# A nanobody against a winged helix-turn-helix protein

A lone tyrosine, carried on a strand near the end of the chain, was the only aromatic residue at this site on a winged helix-turn-helix domain-containing protein from Enterobacteriaceae. The rest of the site was mostly helical, with small or aliphatic side chains alongside an aspartate and an arginine.

Target sequence: MSTISTDLIARIYAASELPLSNDELYREVQRETGMSDAELHELKEFGSDKTRTSGVKHKVRWFQHTLRQAGVIERVPEKRGVWRYS

Starting nanobody (VHH): DVQLVESGGGLVQPGGSLRLSCAASGRDSNPLVMGWFRQAPGKAREFVVAILLNGKTYDAVSLEGRFTISRDNAKNTVYLQINSLRPEDTAVYYCASLSILALVNGDYEAYADYWGQGTLVTVSS

The structures and binding effects described here came from prediction, so they are plausible estimates and none was measured. Residues are numbered sequentially along each chain, without an antibody numbering scheme.

In the starting model, the nanobody's CDR1 lay against the target helix bearing Asp7, Ala10 and Arg11. CDR2 reached the target's Ala14, Tyr85 and Ser86, while CDR3 spanned Thr6, Asp7, Ala10, Leu67 and Ala70. Each mutant was compared with the parent sequence, meaning the best design up to that point.

## S99D/V104R

With S99D/V104R in CDR3, computed binding went down sharply, and no reliable pose emerged. In the parent sequence, Ser99 hydrogen-bonded to the target's Asp7 and Val104 rested on its Ala70. One mutation put a carboxylate beside another, and the second brought a long, charged side chain to a small nonpolar contact. Either could have been responsible.

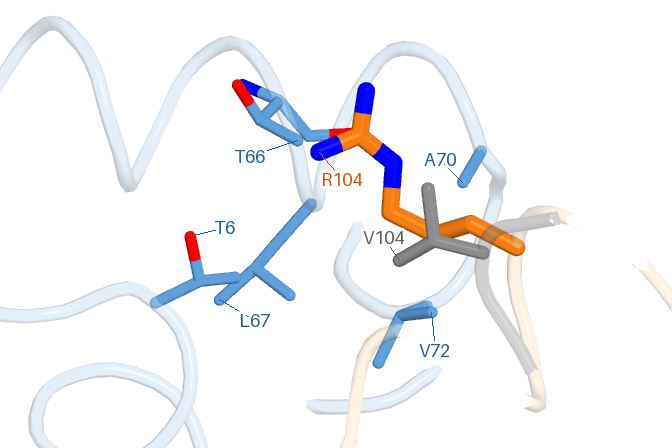
V104R overlaid on the earlier pose near target Thr66, Leu67 and Ala70, with the old side chain gray, the new one orange and target residues blue. Each close-up shows one of several predicted models, with close polar atoms joined by dashes; only those that persist from model to model count as bonds in the text.

## D28E

The CDR1 mutation D28E was predicted to be tolerated, with essentially no change. Asp28 had formed a salt bridge with the target's Arg11, whereas the longer Glu28 found no stable partner. That ion pair apparently contributed little, as is common where water competes for the charges. Asp28 was retained.

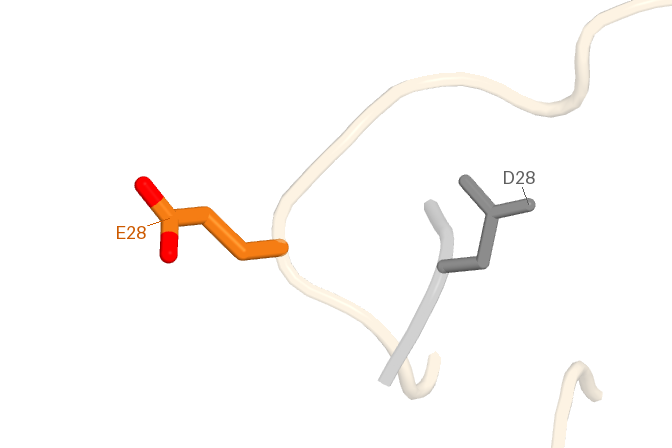
D28E, with the old binder overlaid on the new pose and no target residue near enough to be drawn.

## I100L/L101G

The CDR3 mutant I100L/L101G came out far behind in the prediction and could not be placed with confidence. Ile100 had nestled among the target's Thr6, Asp7, Ala10 and Leu67, its backbone hydrogen-bonding to Asp7, while Leu101 covered Thr6. Leucine keeps isoleucine's volume but branches differently, and glycine removes a side chain while loosening the loop. The two effects could not be separated here.

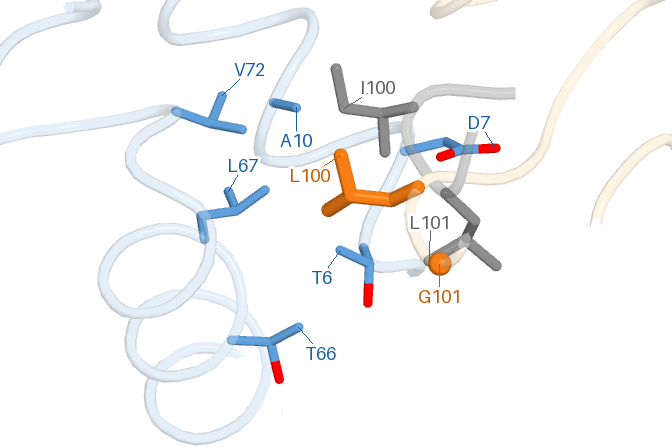
I100L/L101G beside target Thr6, Asp7, Ala10 and Leu67.

## N30D/N54D

N30D/N54D was computed to be strongly unfavorable, leaving the binding mode uncertain. Asn30 in CDR1 had made a backbone hydrogen bond to the target's Arg11, and Asn54 in CDR2 had touched Ala14. Aspartate has nearly the shape of asparagine, so the cost probably lay in the added charge or the loss of a side-chain donor at one or both positions.

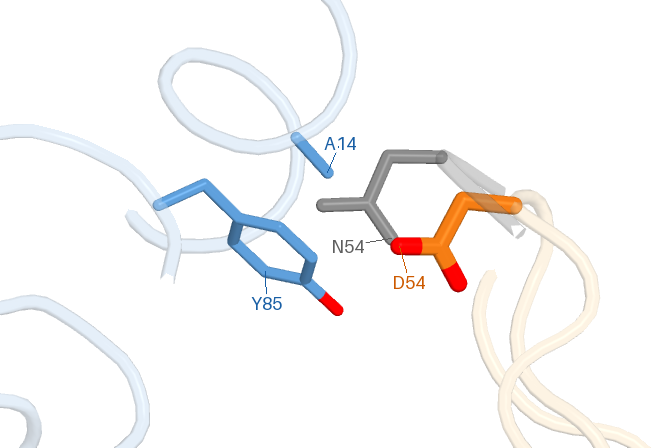
N54D near target Ala14 and Tyr85.

## K56F/N105Y

K56F/N105Y was superior by the score and became the parent sequence. In CDR2, Lys56 had hydrogen-bonded to the backbone of the target's Ser86; Phe56 instead lay against both Tyr85 and Ser86. Position 105 in CDR3 made no lasting target contact as either residue. Aromatic packing on the tyrosine was a plausible source of the gain, although an indirect contribution from Tyr105 could not be excluded.

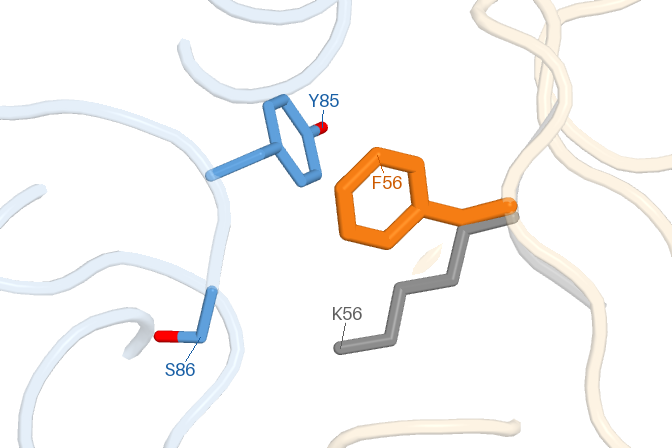
K56F next to target Tyr85 and Ser86.

## L52Q/L103V

Computed binding went up with L52Q/L103V, and both mutations were carried forward. Leu52 in CDR2 had simply leaned on the target's Tyr85. Gln52 kept that packing and added a hydrogen bond, a good match for a residue offering both a ring and a hydroxyl. Neither leucine nor valine at CDR3 position 103 consistently reached the target.

The neighboring contacts also rearranged. The nanobody's Asn54 left Ala14 to pack on Tyr85 and hydrogen-bond to the Ser86 backbone, Ile100 gained Val72, and Phe56 lost its packing on Tyr85 and Ser86. The benefit may therefore have come from the resettled interface as a whole.

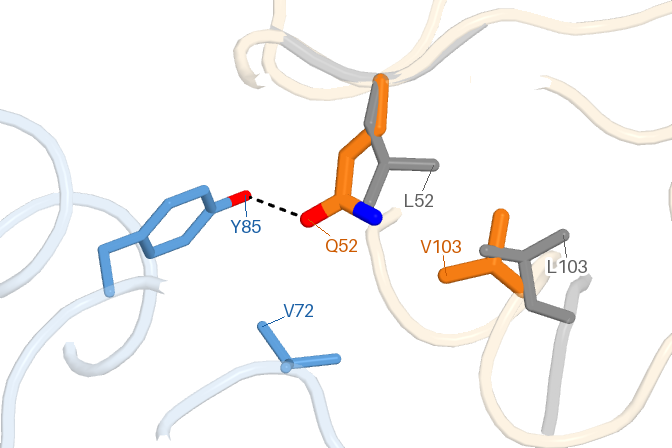
L52Q/L103V with target Val72 and Tyr85, the old binder overlaid on the new pose.

## S99D/I100D

S99D/I100D was predicted to be severely damaging, and the model offered no trustworthy complex. It placed two carboxylates where CDR3 had hydrogen-bonded to the target's Asp7, and removed the isoleucine that packed against Ala10, Leu67 and Val72. Charge repulsion and lost hydrophobic contact were both likely causes.

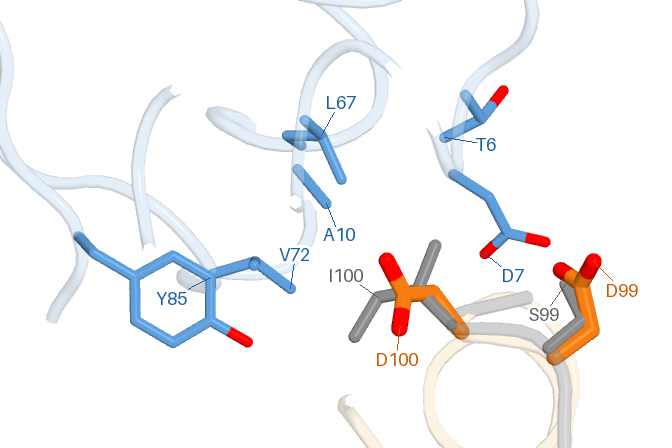
S99D/I100D overlaid on the earlier pose, around target Asp7, Ala10, Leu67 and Val72.

## L53V

The single CDR2 mutation L53V came out ahead in the prediction and joined the parent sequence. Leu53 had only grazed the target's Ala14, whereas Val53 packed against Tyr85. The shorter, beta-branched side chain may have let the loop sit more snugly on the ring, which now met nanobody residues 52, 53 and 54 in a row.

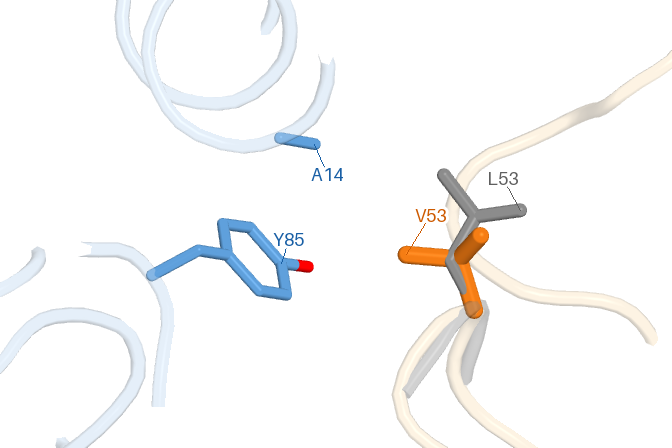
L53V with target Ala14 and Tyr85.

## F56H/V104N

F56H/V104N was far inferior by the score and yielded no dependable pose. By this stage the nanobody's Phe56 only brushed the target's Ser86, while Val104 sat on Thr66 and Ala70. Putting a polar amide against those methyl-bearing residues seemed the likelier problem, but the histidine was not tested alone.

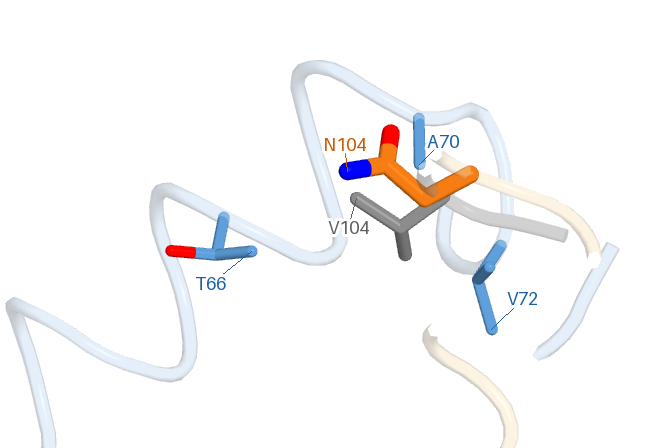
V104N near target Thr66, Ala70 and Val72.

## F56D/S99K

Computed binding fell steeply for F56D/S99K. Asp56 lost even the marginal contact that Phe56 had with the target's Ser86. Lysine at 99 might have been expected to pair with the target's Asp7, but it merely packed against it, and the serine's hydrogen bond was gone. Opposite charges evidently did not guarantee a salt bridge, though Asp56 may have shared in the loss.

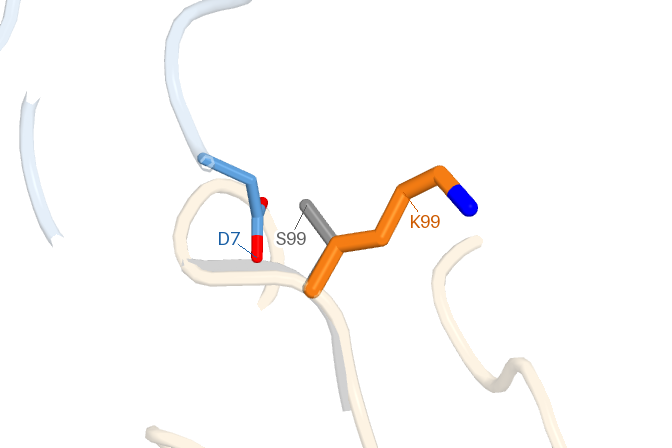
S99K beside target Asp7.

## N54V

On its own, N54V in CDR2 was computed to be highly unfavorable. Val54 still touched the target's Tyr85, but its side chain could not replace the hydrogen bond from Asn54 to the Ser86 backbone. The adjacent Val53 also lost contact with Tyr85. This suggested that the asparagine both gripped the target and held its own loop in position.

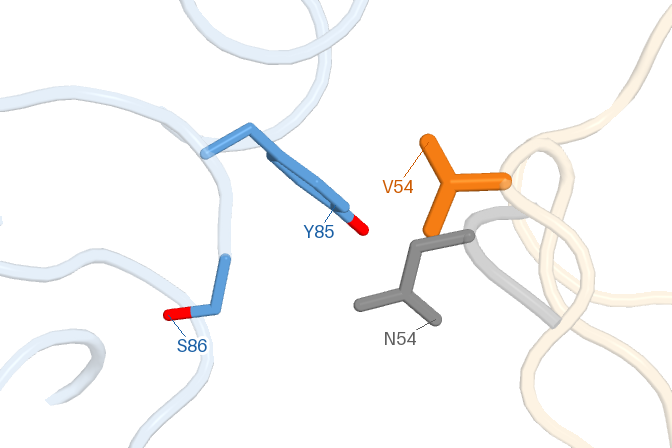
N54V against target Tyr85 and Ser86.

## L32S

L32S in CDR1 left the design far behind in the prediction, without a well-defined complex. Leu32 had packed on the target's Ala10 and Arg11, whose long aliphatic stem can serve as a hydrophobic surface. Serine was presumably too short and polar to cover that patch.

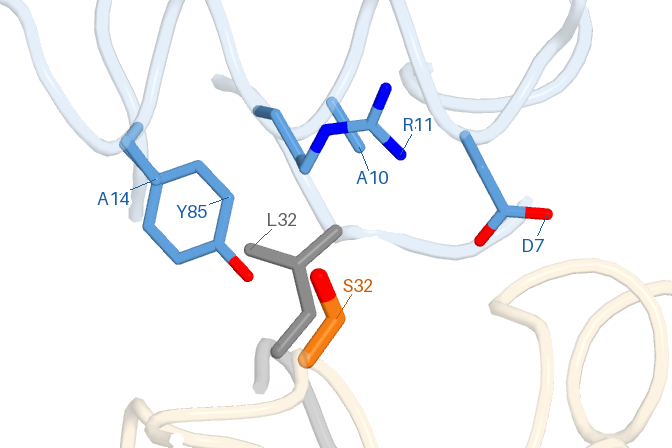
L32S facing target Asp7, Ala10, Arg11 and Ala14.

## D28M/L32M

The CDR1 pair D28M/L32M was inferior by the score, though not drastically. Asp28 was by now only just in reach of the target's Arg11, and Met28 made no persistent contact. Met32 kept the leucine's packing on Ala10 and Arg11 and extended to Ala14 and Tyr85. This wider reach did not explain the decline, which might have reflected methionine's flexibility or the loss of charge at position 28.

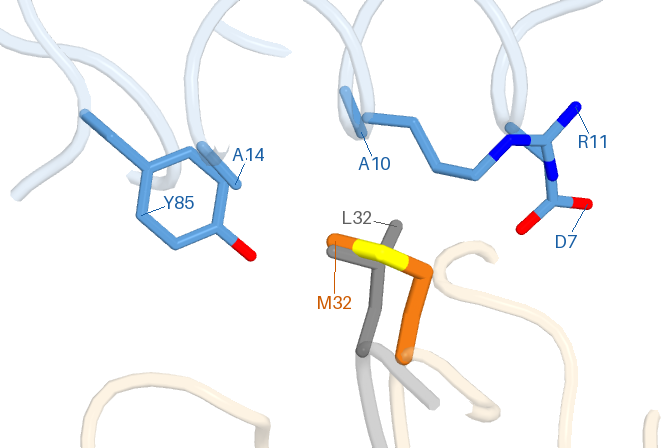
L32M among target Ala10, Arg11, Ala14 and Tyr85.

## L32Y/L101Y

L32Y/L101Y was predicted to be very damaging, and its placement on the target was unresolved. The nanobody's Leu32 had fitted against Ala10 and Arg11, and Leu101 against Thr6. A larger, rigid ring may have been hard to accommodate against the helix at either position.

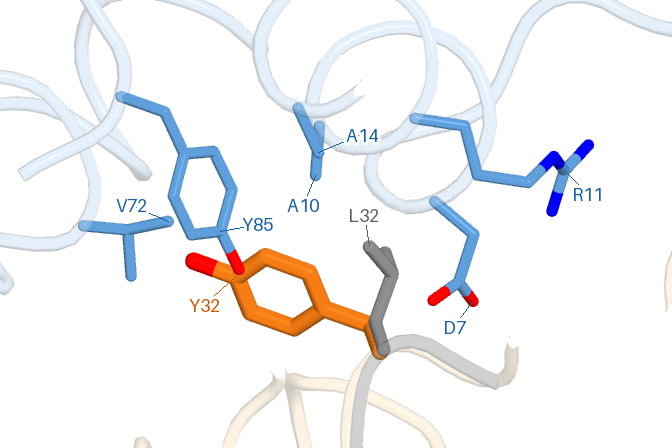
L32Y overlaid on the earlier pose, near target Ala10, Arg11, Ala14 and Tyr85.

## S99H/I100F

For S99H/I100F, computed binding dropped a long way and no convincing pose remained. Both mutations introduced rings where CDR3 pressed closely on the target. Histidine may have been unable to reproduce the short hydrogen bond from Ser99 to Asp7, and phenylalanine may have crowded the space Ile100 occupied between Ala10, Leu67 and Val72.

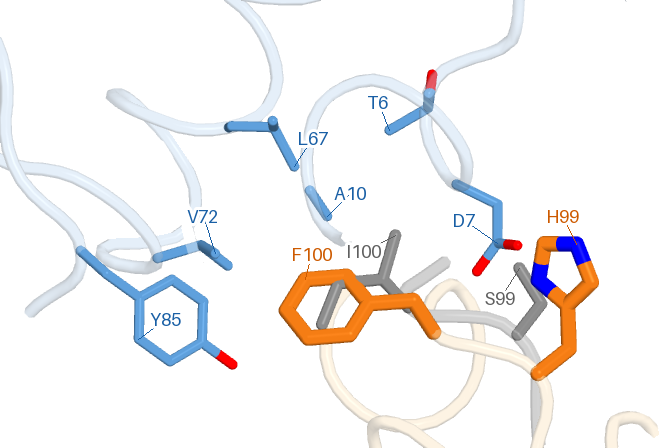
S99H/I100F around target Asp7, Ala10, Leu67 and Val72.

## L101G

L101G alone was markedly inferior by the score. Glycine gave up the leucine's contact with the target's Thr6, and the hydrogen bond between the nanobody's Ser99 and Asp7 disappeared too. Leu101 thus seemed to steady CDR3 beyond its own modest contact. This mutation could have accounted for the earlier I100L/L101G result, leaving the effect of leucine at 100 unknown.

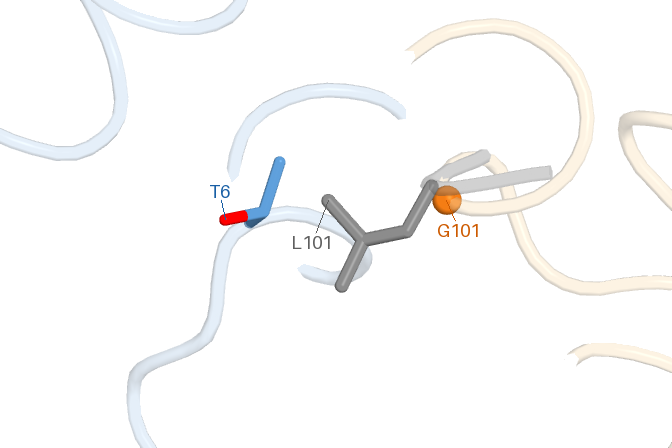
L101G next to target Thr6.

## I100F

The single mutation I100F was also computed to be strongly unfavorable, with no credible pose. Ile100 had fitted among the target's Thr6, Asp7, Ala10, Leu67 and Val72. Phenylalanine is hydrophobic too, so size and shape were the probable obstacles. It showed that the ring at 100 was enough to cause a large predicted loss without histidine at 99.

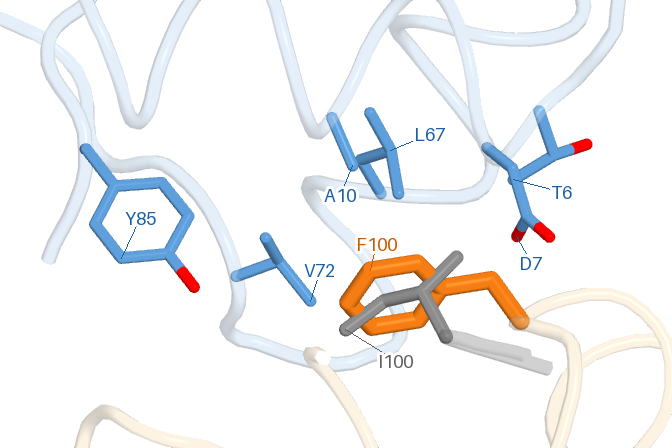
I100F among target Thr6, Asp7, Ala10, Leu67 and Val72.

## L32E/Q52W

L32E/Q52W came out far behind in the prediction, and the binder had no reliable position. Glutamate at 32 was near the target's Arg11, but also near Asp7, and it replaced nonpolar packing on Ala10 with a charge. Tryptophan at 52 put a bulky ring where glutamine had hydrogen-bonded to Tyr85. Either change could have disrupted the fit.

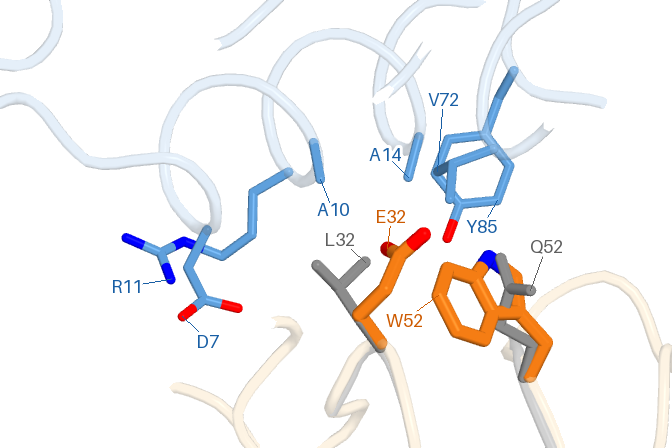
L32E/Q52W overlaid on the earlier pose, near target Asp7, Ala10, Arg11 and Tyr85.

## The final design and what the target wants

The best design carried L52Q/L53V/K56F/L103V/N105Y. It was far superior to the starting nanobody by the score, and its interface was predicted with confidence.

Final sequence: DVQLVESGGGLVQPGGSLRLSCAASGRDSNPLVMGWFRQAPGKAREFVVAIQVNGFTYDAVSLEGRFTISRDNAKNTVYLQINSLRPEDTAVYYCASLSILAVVYGDYEAYADYWGQGTLVTVSS

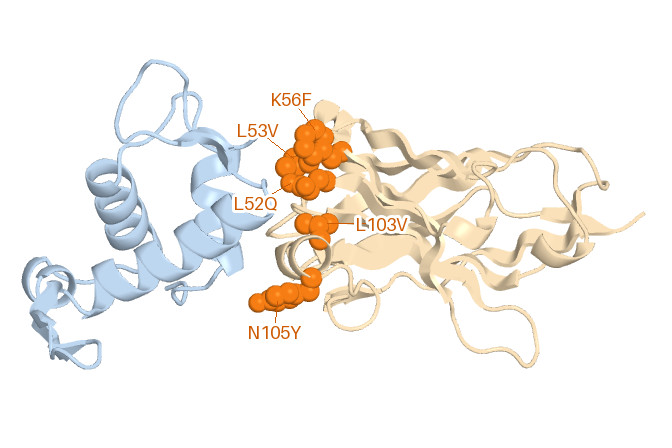
The final complex, with the target pale blue, the binder pale orange and side chains that differ from the start shown as orange spheres.

On the target's helices, the predictions favored aliphatic side chains of moderate size. The nanobody's Ile100 was central, contacting Thr6, Asp7, Ala10, Leu67 and Val72. Around it, Leu32 covered Ala10 and Arg11, Leu101 covered Thr6, and Val104 covered Thr66 and Ala70. The target's Asp7 was met by neutral partners, Ser99 and the backbone of Ile100. The case for Ser99 and Val104 was less direct, since they were only changed in double mutants.

At the target's Tyr85 and Ser86, the predictions favored compact packing combined with neutral hydrogen bonds. Gln52 bonded to the tyrosine, Val53 packed on it, and Asn54 touched it while bonding to the Ser86 backbone. Every step forward included a mutation in this loop. Phe56, Val103 and Tyr105 came along in favorable pairs but ended with little or no target contact, so their individual value remained uncertain.

The predictions argued against shrinking Leu32 or Leu101 to a very small residue, putting a ring at 100, or trading the amide at 54 for a nonpolar group. Every mutant that charged a neutral interface position also fared badly, although each carried two mutations, and the starting salt bridge to Arg11 appeared dispensable. Overall, the models favored close-fitting aliphatic residues on the helices and well-placed amides around the tyrosine.